The binder covers a largely helical surface of succinylglutamate desuccinylase from Colwellia, where nonpolar side chains lie among charged and polar ones and neighbouring loops add further charges. The binder is a helical minibinder of 90 residues.

Target sequence: MNQSTSSALATTTDKCRITSQSPLPSTLTDIYRDDVNLAVWQHSLTDNINRCIEKIIIQKPKFRTVMVLTPSNAYEHIANCLDDIEEIHDFCQHITLLVDMFCTLFELECAGLRLKLLDSPMCPRFHVDKVPCRLVTTLHGPATQWLPQEAVNRNKLGSGSNGLSDDCSGLINPTASIEQISCGDIALLKGENWHNNEQAGLVHRSPICAQSEQRLILTLDFMS

Starting binder sequence: SPELRALQELAEEMRRIARRRFAAVGGEEQFRRFQNRLNANVRLFGRLATGDNAERMVRETVGDLEKAFREAQRVVEELRRRLERARDDS

Predicted structure:
Amino acid sequence: MNQSTSSALATTTDKCRITSQSPLPSTLTDIYRDDVNLAVWQHSLTDNINRCIEKIIIQKPKFRTVMVLTPSNAYEHIANCLDDIEEIHDFCQHITLLVDMFCTLFELECAGLRLKLLDSPMCPRFHVDKVPCRLVTTLHGPATQWLPQEAVNRNKLGSGSNGLSDDCSGLINPTASIEQISCGDIALLKGENWHNNEQAGLVHRSPICAQSEQRLILTLDFMS
Amino acid sequence: SPELRALQELAEEMRRIARRRFAAVGGEEQFRRFQNRLNANVRLFGRLATGDNAERMVRETVGDLEKAFREAQRVVEELRRRLERARDDS
Repeated sequence: MNQSTSSALATTTDKCRITSQSPLPSTLTDIYRDDVNLAVWQHSLTDNINRCIEKIIIQKPKFRTVMVLTPSNAYEHIANCLDDIEEIHDFCQHITLLVDMFCTLFELECAGLRLKLLDSPMCPRFHVDKVPCRLVTTLHGPATQWLPQEAVNRNKLGSGSNGLSDDCSGLINPTASIEQISCGDIALLKGENWHNNEQAGLVHRSPICAQSEQRLILTLDFMS
Repeated sequence: SPELRALQELAEEMRRIARRRFAAVGGEEQFRRFQNRLNANVRLFGRLATGDNAERMVRETVGDLEKAFREAQRVVEELRRRLERARDDS
């Protein structure tokens, strides 16, 4: 005699999210997986690029620029921002590669670039982006900190903190460690506007910098 | 390059199979995400591969396409189960 039991309604979509990291650039395509909200291409900057960055820090200590770039015009536009700095080819080529990869990954004609030298200290709050996805890379200084899905109580983000700091609001599971990307790494951060990603965007913040530390940070955003 | 052409042909075959499978379960949106993932892998290969790394990148890209394809099949099966539950509940 077979009995049919009424099962409880199936739970809605699981909010489990994972991170994909590797030294392979193809890791960035894992951003298209529904369960990935952070994809990191583990990458080291060359000596030539680092020397160029050191010149930027010395000669342009308040450097910042915002542009709309295509893969074909990125080199020239970045070079124009650095026209008084010598030996910029590898740096400009690196940014061109990032623009090309971002536009290729998402089938975009152009991307919005922000490149800023920040002269900390800062104490930023953990948050989620309200865009579909953002490319972030730290070219100098400490890189982005982030929390795995299981480490965060999202009810405590923003106004849910009731004015308490990230350390005091109950935002961070007490047994969890804050994770951090490395300088030079190229990361795609999924925001809440990605399809079916409400309450699942990557929780992240800018790191606290020691006094006199500087950060050079580059972001790419969708423009269409 | 012959490597890019081979990857494009593999991705096209996977896309054709997956399109039919997702159509059978009403998974058009999930198919579009799968297609985007395949296309991104092939395009990145085309941008990043050089003579020095082509053999390694072909192997890695094939692996990534196969992984995406296996994951797509798991999504198709989940969608099929949801359709069967909805019919039983009506």

Binder helix 2 lies across two stretches of the target, P25 to D34 and D100 to E107, while helix 3 meets target L24, S26, D30 and R33. Both chains have an arginine at position 33. All structures and binding outcomes here are predicted, and none is measured. Each variant is made from, and compared with, the best design so far, called the baseline.

## Variant 1: position 37

R to H at position 37 leaves predicted binding about the same. On helix 2, the arginine forms a salt bridge with target D30 but sits near the like charge of target R33. Histidine instead hydrogen-bonds to target D30 and the T29 backbone, so losses and gains may cancel.

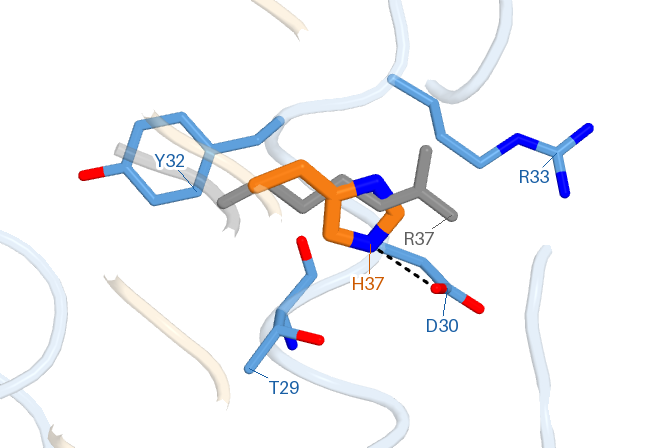
R to H at position 37, with the old side chain gray, the new one orange, and target T29, D30, Y32 and R33 blue. These views use one predicted model apiece and draw its polar contacts as dashes; some don't hold up in repeat predictions, and the text doesn't count them.

## Variant 2: position 73

Q to E at position 73 is predicted to be harmless. Neither side chain at this helix 3 site keeps contact with the target, which probably explains why the added charge matters little.

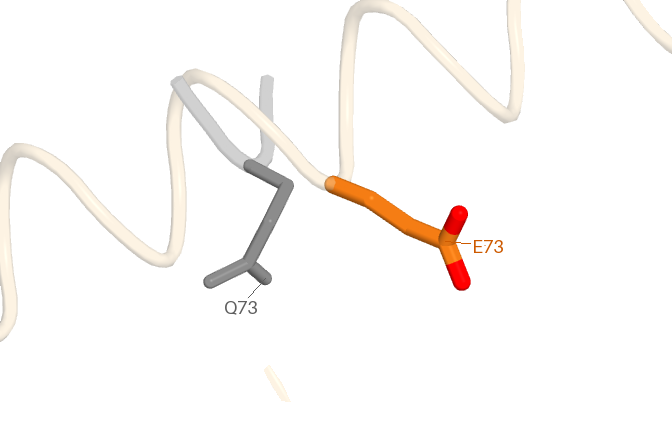
Q to E at position 73, with no target residue near enough to draw.

## Variant 3: position 71

E to H at position 71 gives a better predicted binder. The helix 3 glutamate forms a salt bridge with target R33, whereas histidine rests against that arginine. Binder R43 also gains a hydrogen bond to the target L105 backbone. A mostly neutral ring may suit this site because target R33 has acidic neighbours. The baseline now carries H71.

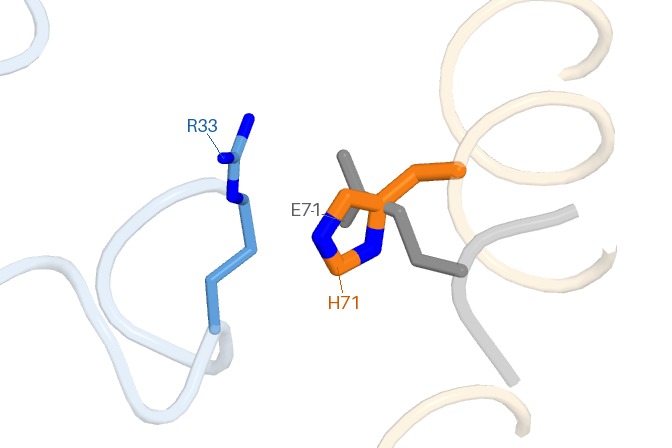
E to H at position 71, beside target R33.

## Variant 4: position 74

R to A at position 74 ranks level with the baseline. Neither residue makes a lasting target contact from this part of helix 3. The binder shifts and its R47 settles against target D100, with no evident benefit.

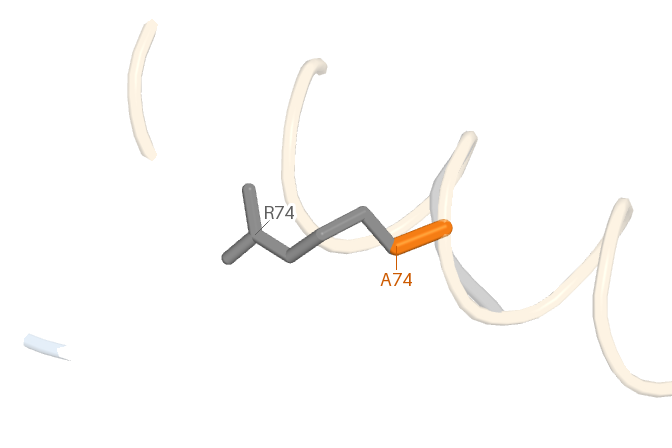
R to A at position 74, with the old binder laid onto the new pose and no target residue in drawing range.

## Variant 5: position 82

R to P at position 82 is predicted to impair binding. The arginine has no consistent target partner, so contacts do not explain why the binder's placement becomes uncertain. Proline lacks a backbone NH and may disrupt helix 3.

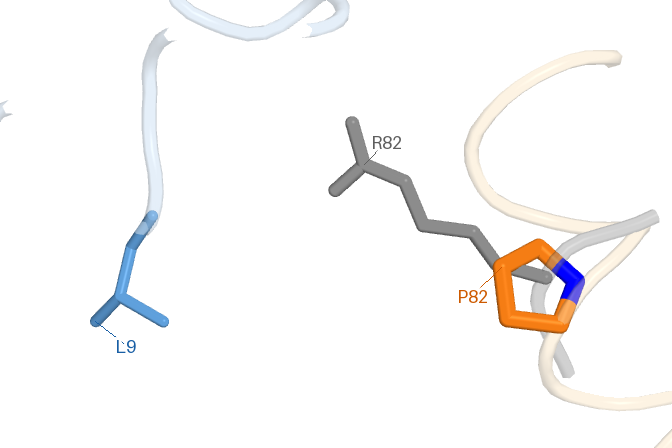
R to P at position 82, with target L9.

## Variant 6: position 33

With R to V at position 33, predicted binding is weaker. This helix 2 arginine forms a salt bridge with target D34, and the valine variant cannot be placed reliably. A nonpolar side chain presumably offers that carboxylate too little.

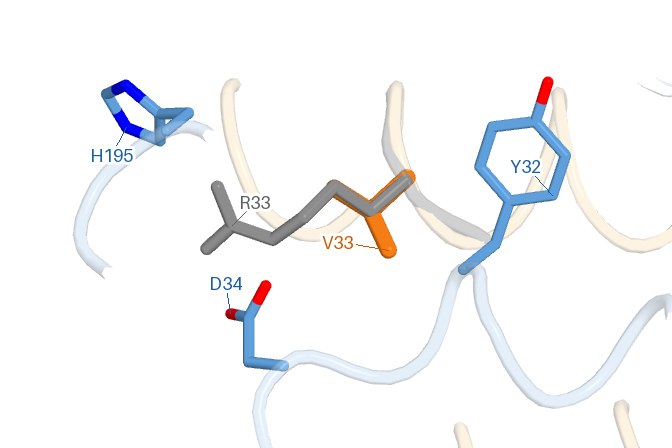
R to V at position 33, laid onto the earlier pose, with target Y32, D34 and H195.

## Variant 7: position 37

R to Q at position 37 makes predicted binding much stronger. Glutamine replaces the salt bridge to target D30 with a hydrogen bond, lies against target T29, and removes a positive charge from beside target R33. Binder H71 gains a hydrogen bond to that arginine. Histidine at 37 also relieves the repulsion without improving the rank, so glutamine's shape and bonding geometry probably matter too. Q37 joins H71 in the baseline.

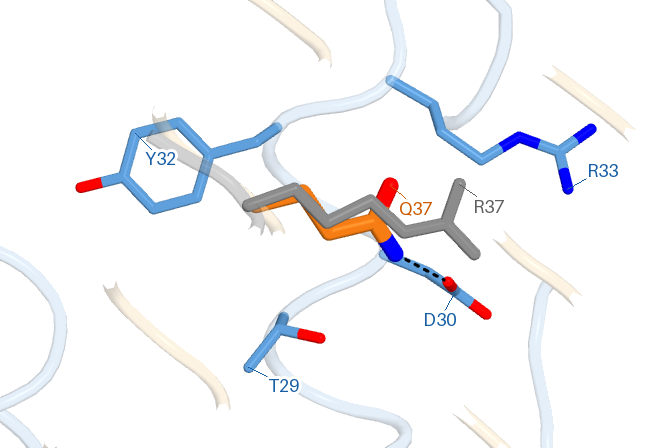
R to Q at position 37, among target T29, D30, Y32 and R33.

## Variant 8: position 41

N to Y at position 41 is predicted to be neutral. The helix 2 asparagine touches and hydrogen-bonds to target T29. Tyrosine gives up the bond but spreads over target S26 and T29, while binder L48 reaches target M101. The added packing may compensate.

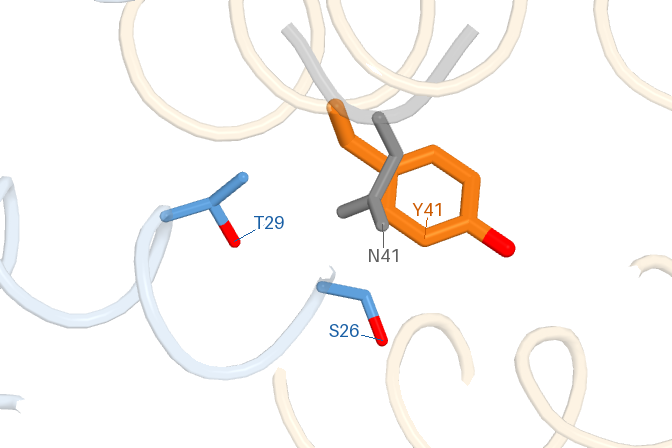
N to Y at position 41, with target S26 and T29.

## Variant 9: position 71

H to D at position 71 ranks far worse. Histidine both leans on and hydrogen-bonds to target R33, and with aspartate no dependable complex emerges. The short acid may reach the arginine poorly while bringing negative charge near target D35.

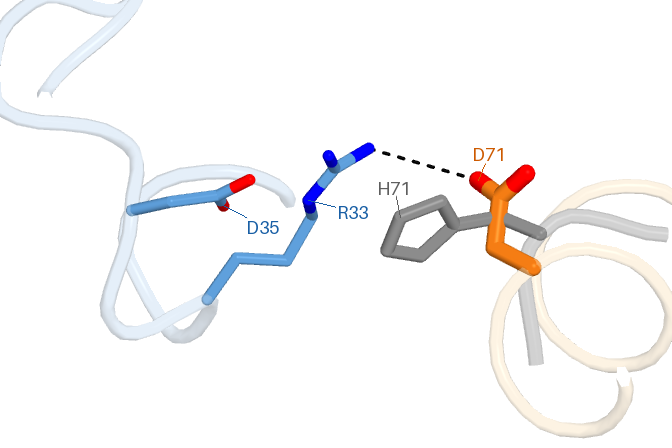
H to D at position 71, near target R33 and D35.

## Variant 10: position 43

R to Y at position 43 is predicted to be very harmful. From helix 2, arginine hydrogen-bonds to the backbone of target T104 and L105 and pairs with target E107. Tyrosine has neither the charge nor the multiple donors, a likely reason the bound arrangement becomes uncertain.

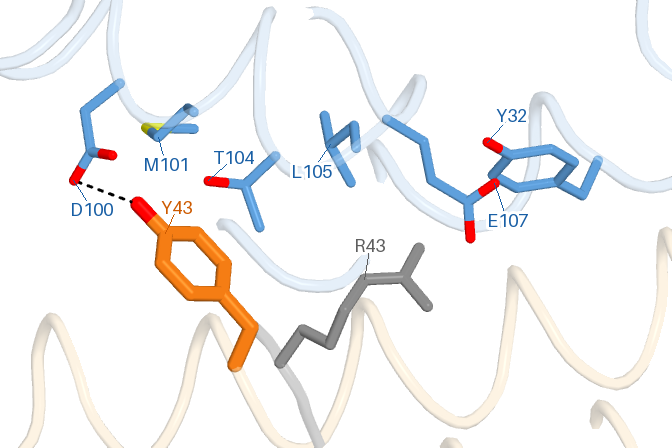
R to Y at position 43, with target residues including T104, L105 and E107.

## Variant 11: position 37

Q to T at position 37 yields a much poorer predicted binder. Glutamine touches target T29 while bonding to D30, and the threonine variant has no well-defined placement. Threonine is polar, but probably too short to do both jobs.

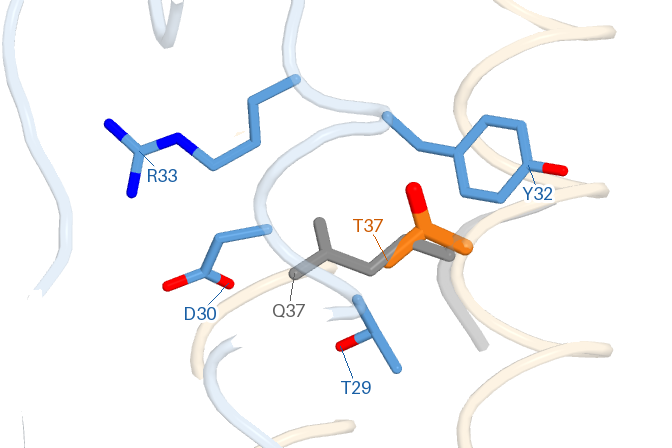
Q to T at position 37, with target T29, D30, Y32 and R33.

## Variant 12: position 44

L to R at position 44 is predicted to impair binding severely. The helix 2 leucine sits against target M101, and with arginine the binder's position is unresolved. A long, charged side chain is probably costly to bury on this nonpolar patch.

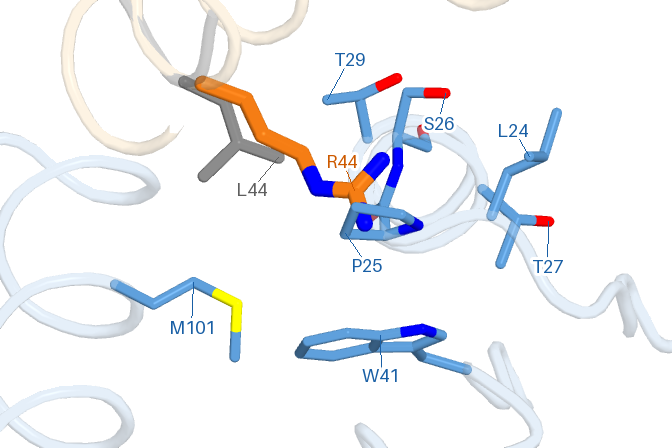
L to R at position 44, laid onto the earlier pose, with target residues including P25, T29, W41 and M101.

## Variant 13: position 33

After R to K at position 33, predicted binding is essentially unchanged. Lysine keeps the packing and salt bridge with target D34 but lacks arginine's hydrogen bond to target H195, which therefore looks dispensable. Elsewhere, binder R82 meets target T12.

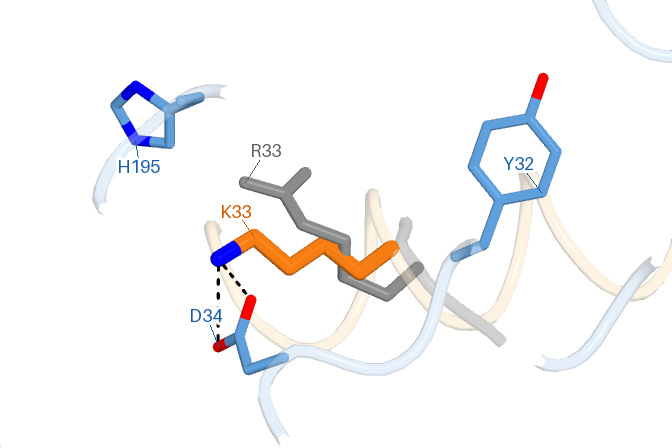
R to K at position 33, beside target Y32, D34 and H195.

## Variant 14: position 48

L to M at position 48 ranks about the same as the baseline. Both side chains reach from helix 2 to target P25, and methionine also touches target W41. That extra contact appears to add little.

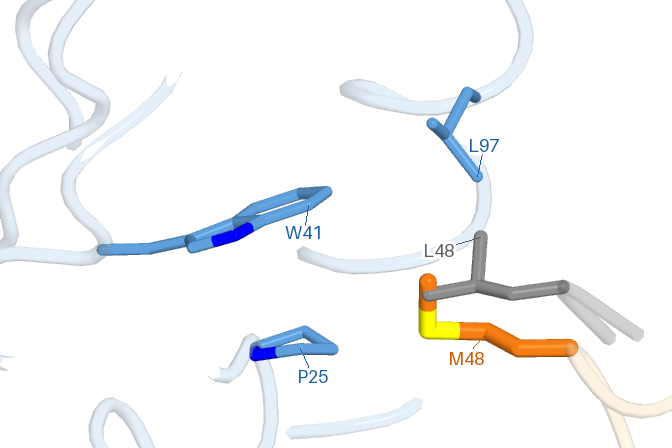
L to M at position 48, with target P25, W41 and L97.

## Variant 15: position 37

With Q to M at position 37, predicted binding is much weaker. Methionine still touches target T29 but loses the hydrogen bond to D30. The binder shifts, and its R43 loses its backbone bonds to target T104 and L105 and its packing against E107. Similar length without a polar tip seems insufficient.

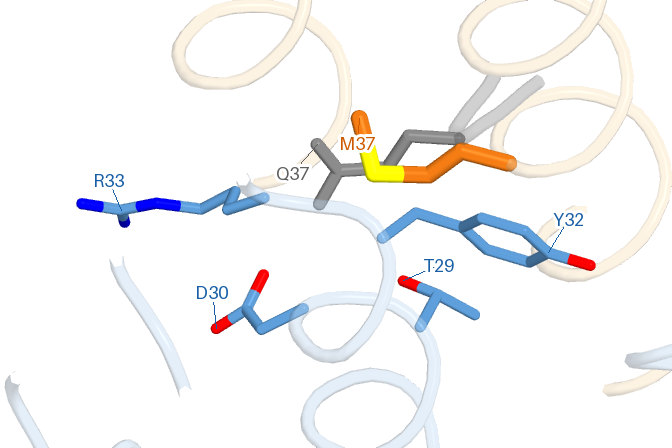
Q to M at position 37, near target T29, D30, Y32 and R33.

## Variant 16: position 33

R to T at position 33 is predicted to be harmless. The salt bridge to target D34 and the bond to H195 disappear, but threonine hydrogen-bonds to D34 and nestles against it and target R33. Since the similarly shaped valine ranks worse, a polar partner for D34 seems to matter more than charge.

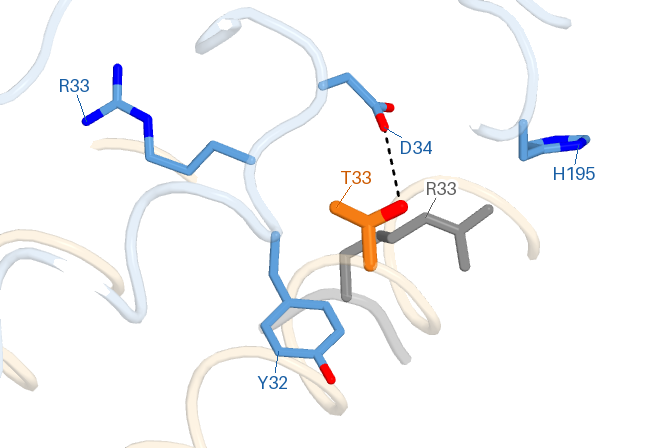
R to T at position 33, with target Y32, R33, D34 and H195.

## Variant 17: position 37

Q to D at position 37 makes a far poorer predicted binder. The binder adopts a different pose, in which residue 37 leaves target T29 and D30 and only grazes target V66. Repulsion from D30, together with shorter reach, may disfavor the original arrangement.

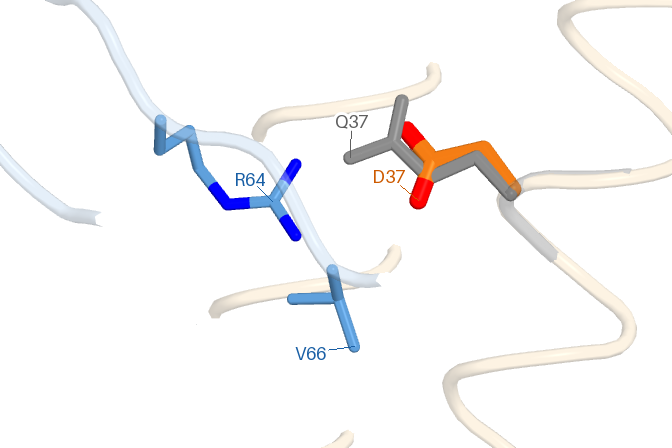
Q to D at position 37, with the old binder laid onto the new pose and target R64 and V66 drawn.

## Variant 18: position 64

D to A at position 64 is predicted to improve binding. The helix 3 aspartate presses against and hydrogen-bonds to target S26, which alanine only brushes. Binder K67, meanwhile, regains a salt bridge with target D30. Removing the acid may free K67 for that pairing, and alanine also favors helices. A64 is carried forward.

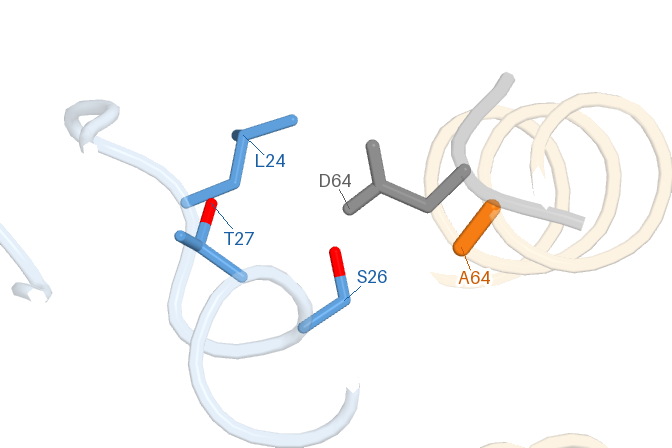
D to A at position 64, beside target L24, S26 and T27.

The best design overall combines E to H at position 71, R to Q at position 37 and D to A at position 64. It ranks far better than the start, and its interface is predicted with confidence.

Final binder sequence: SPELRALQELAEEMRRIARRRFAAVGGEEQFRRFQNQLNANVRLFGRLATGDNAERMVRETVGALEKAFRHAQRVVEELRRRLERARDDS

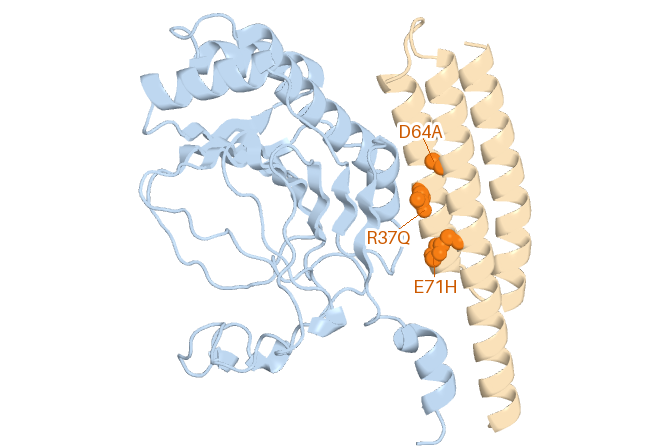
The whole final complex, with the target pale blue, the binder pale orange, and side chains that differ from the start as orange spheres.

Against this target, the predictions favor a helix 2 anchored by three residues: Q37, whose neutral amide reaches target T29 and D30; R43, which engages target E107 and the T104 and L105 backbone; and a nonpolar L44 by target M101 and L105. Binder position 33 appears to need a polar partner for target D34, with R, K and T all serving. On helix 3, they favor histidine at 71 against target R33 and a small, uncharged alanine at 64. Binder positions 41, 48, 73 and 74 each tolerate the one mutation tried.

The predictions disfavor short, acidic or nonpolar replacements for binder Q37, along with valine at 33, tyrosine at 43, arginine at 44, aspartate at 71 and proline within helix 3. They also caution against judging a side chain by its salt bridge alone, since positions 37 and 71 each rank best with a residue that forms none.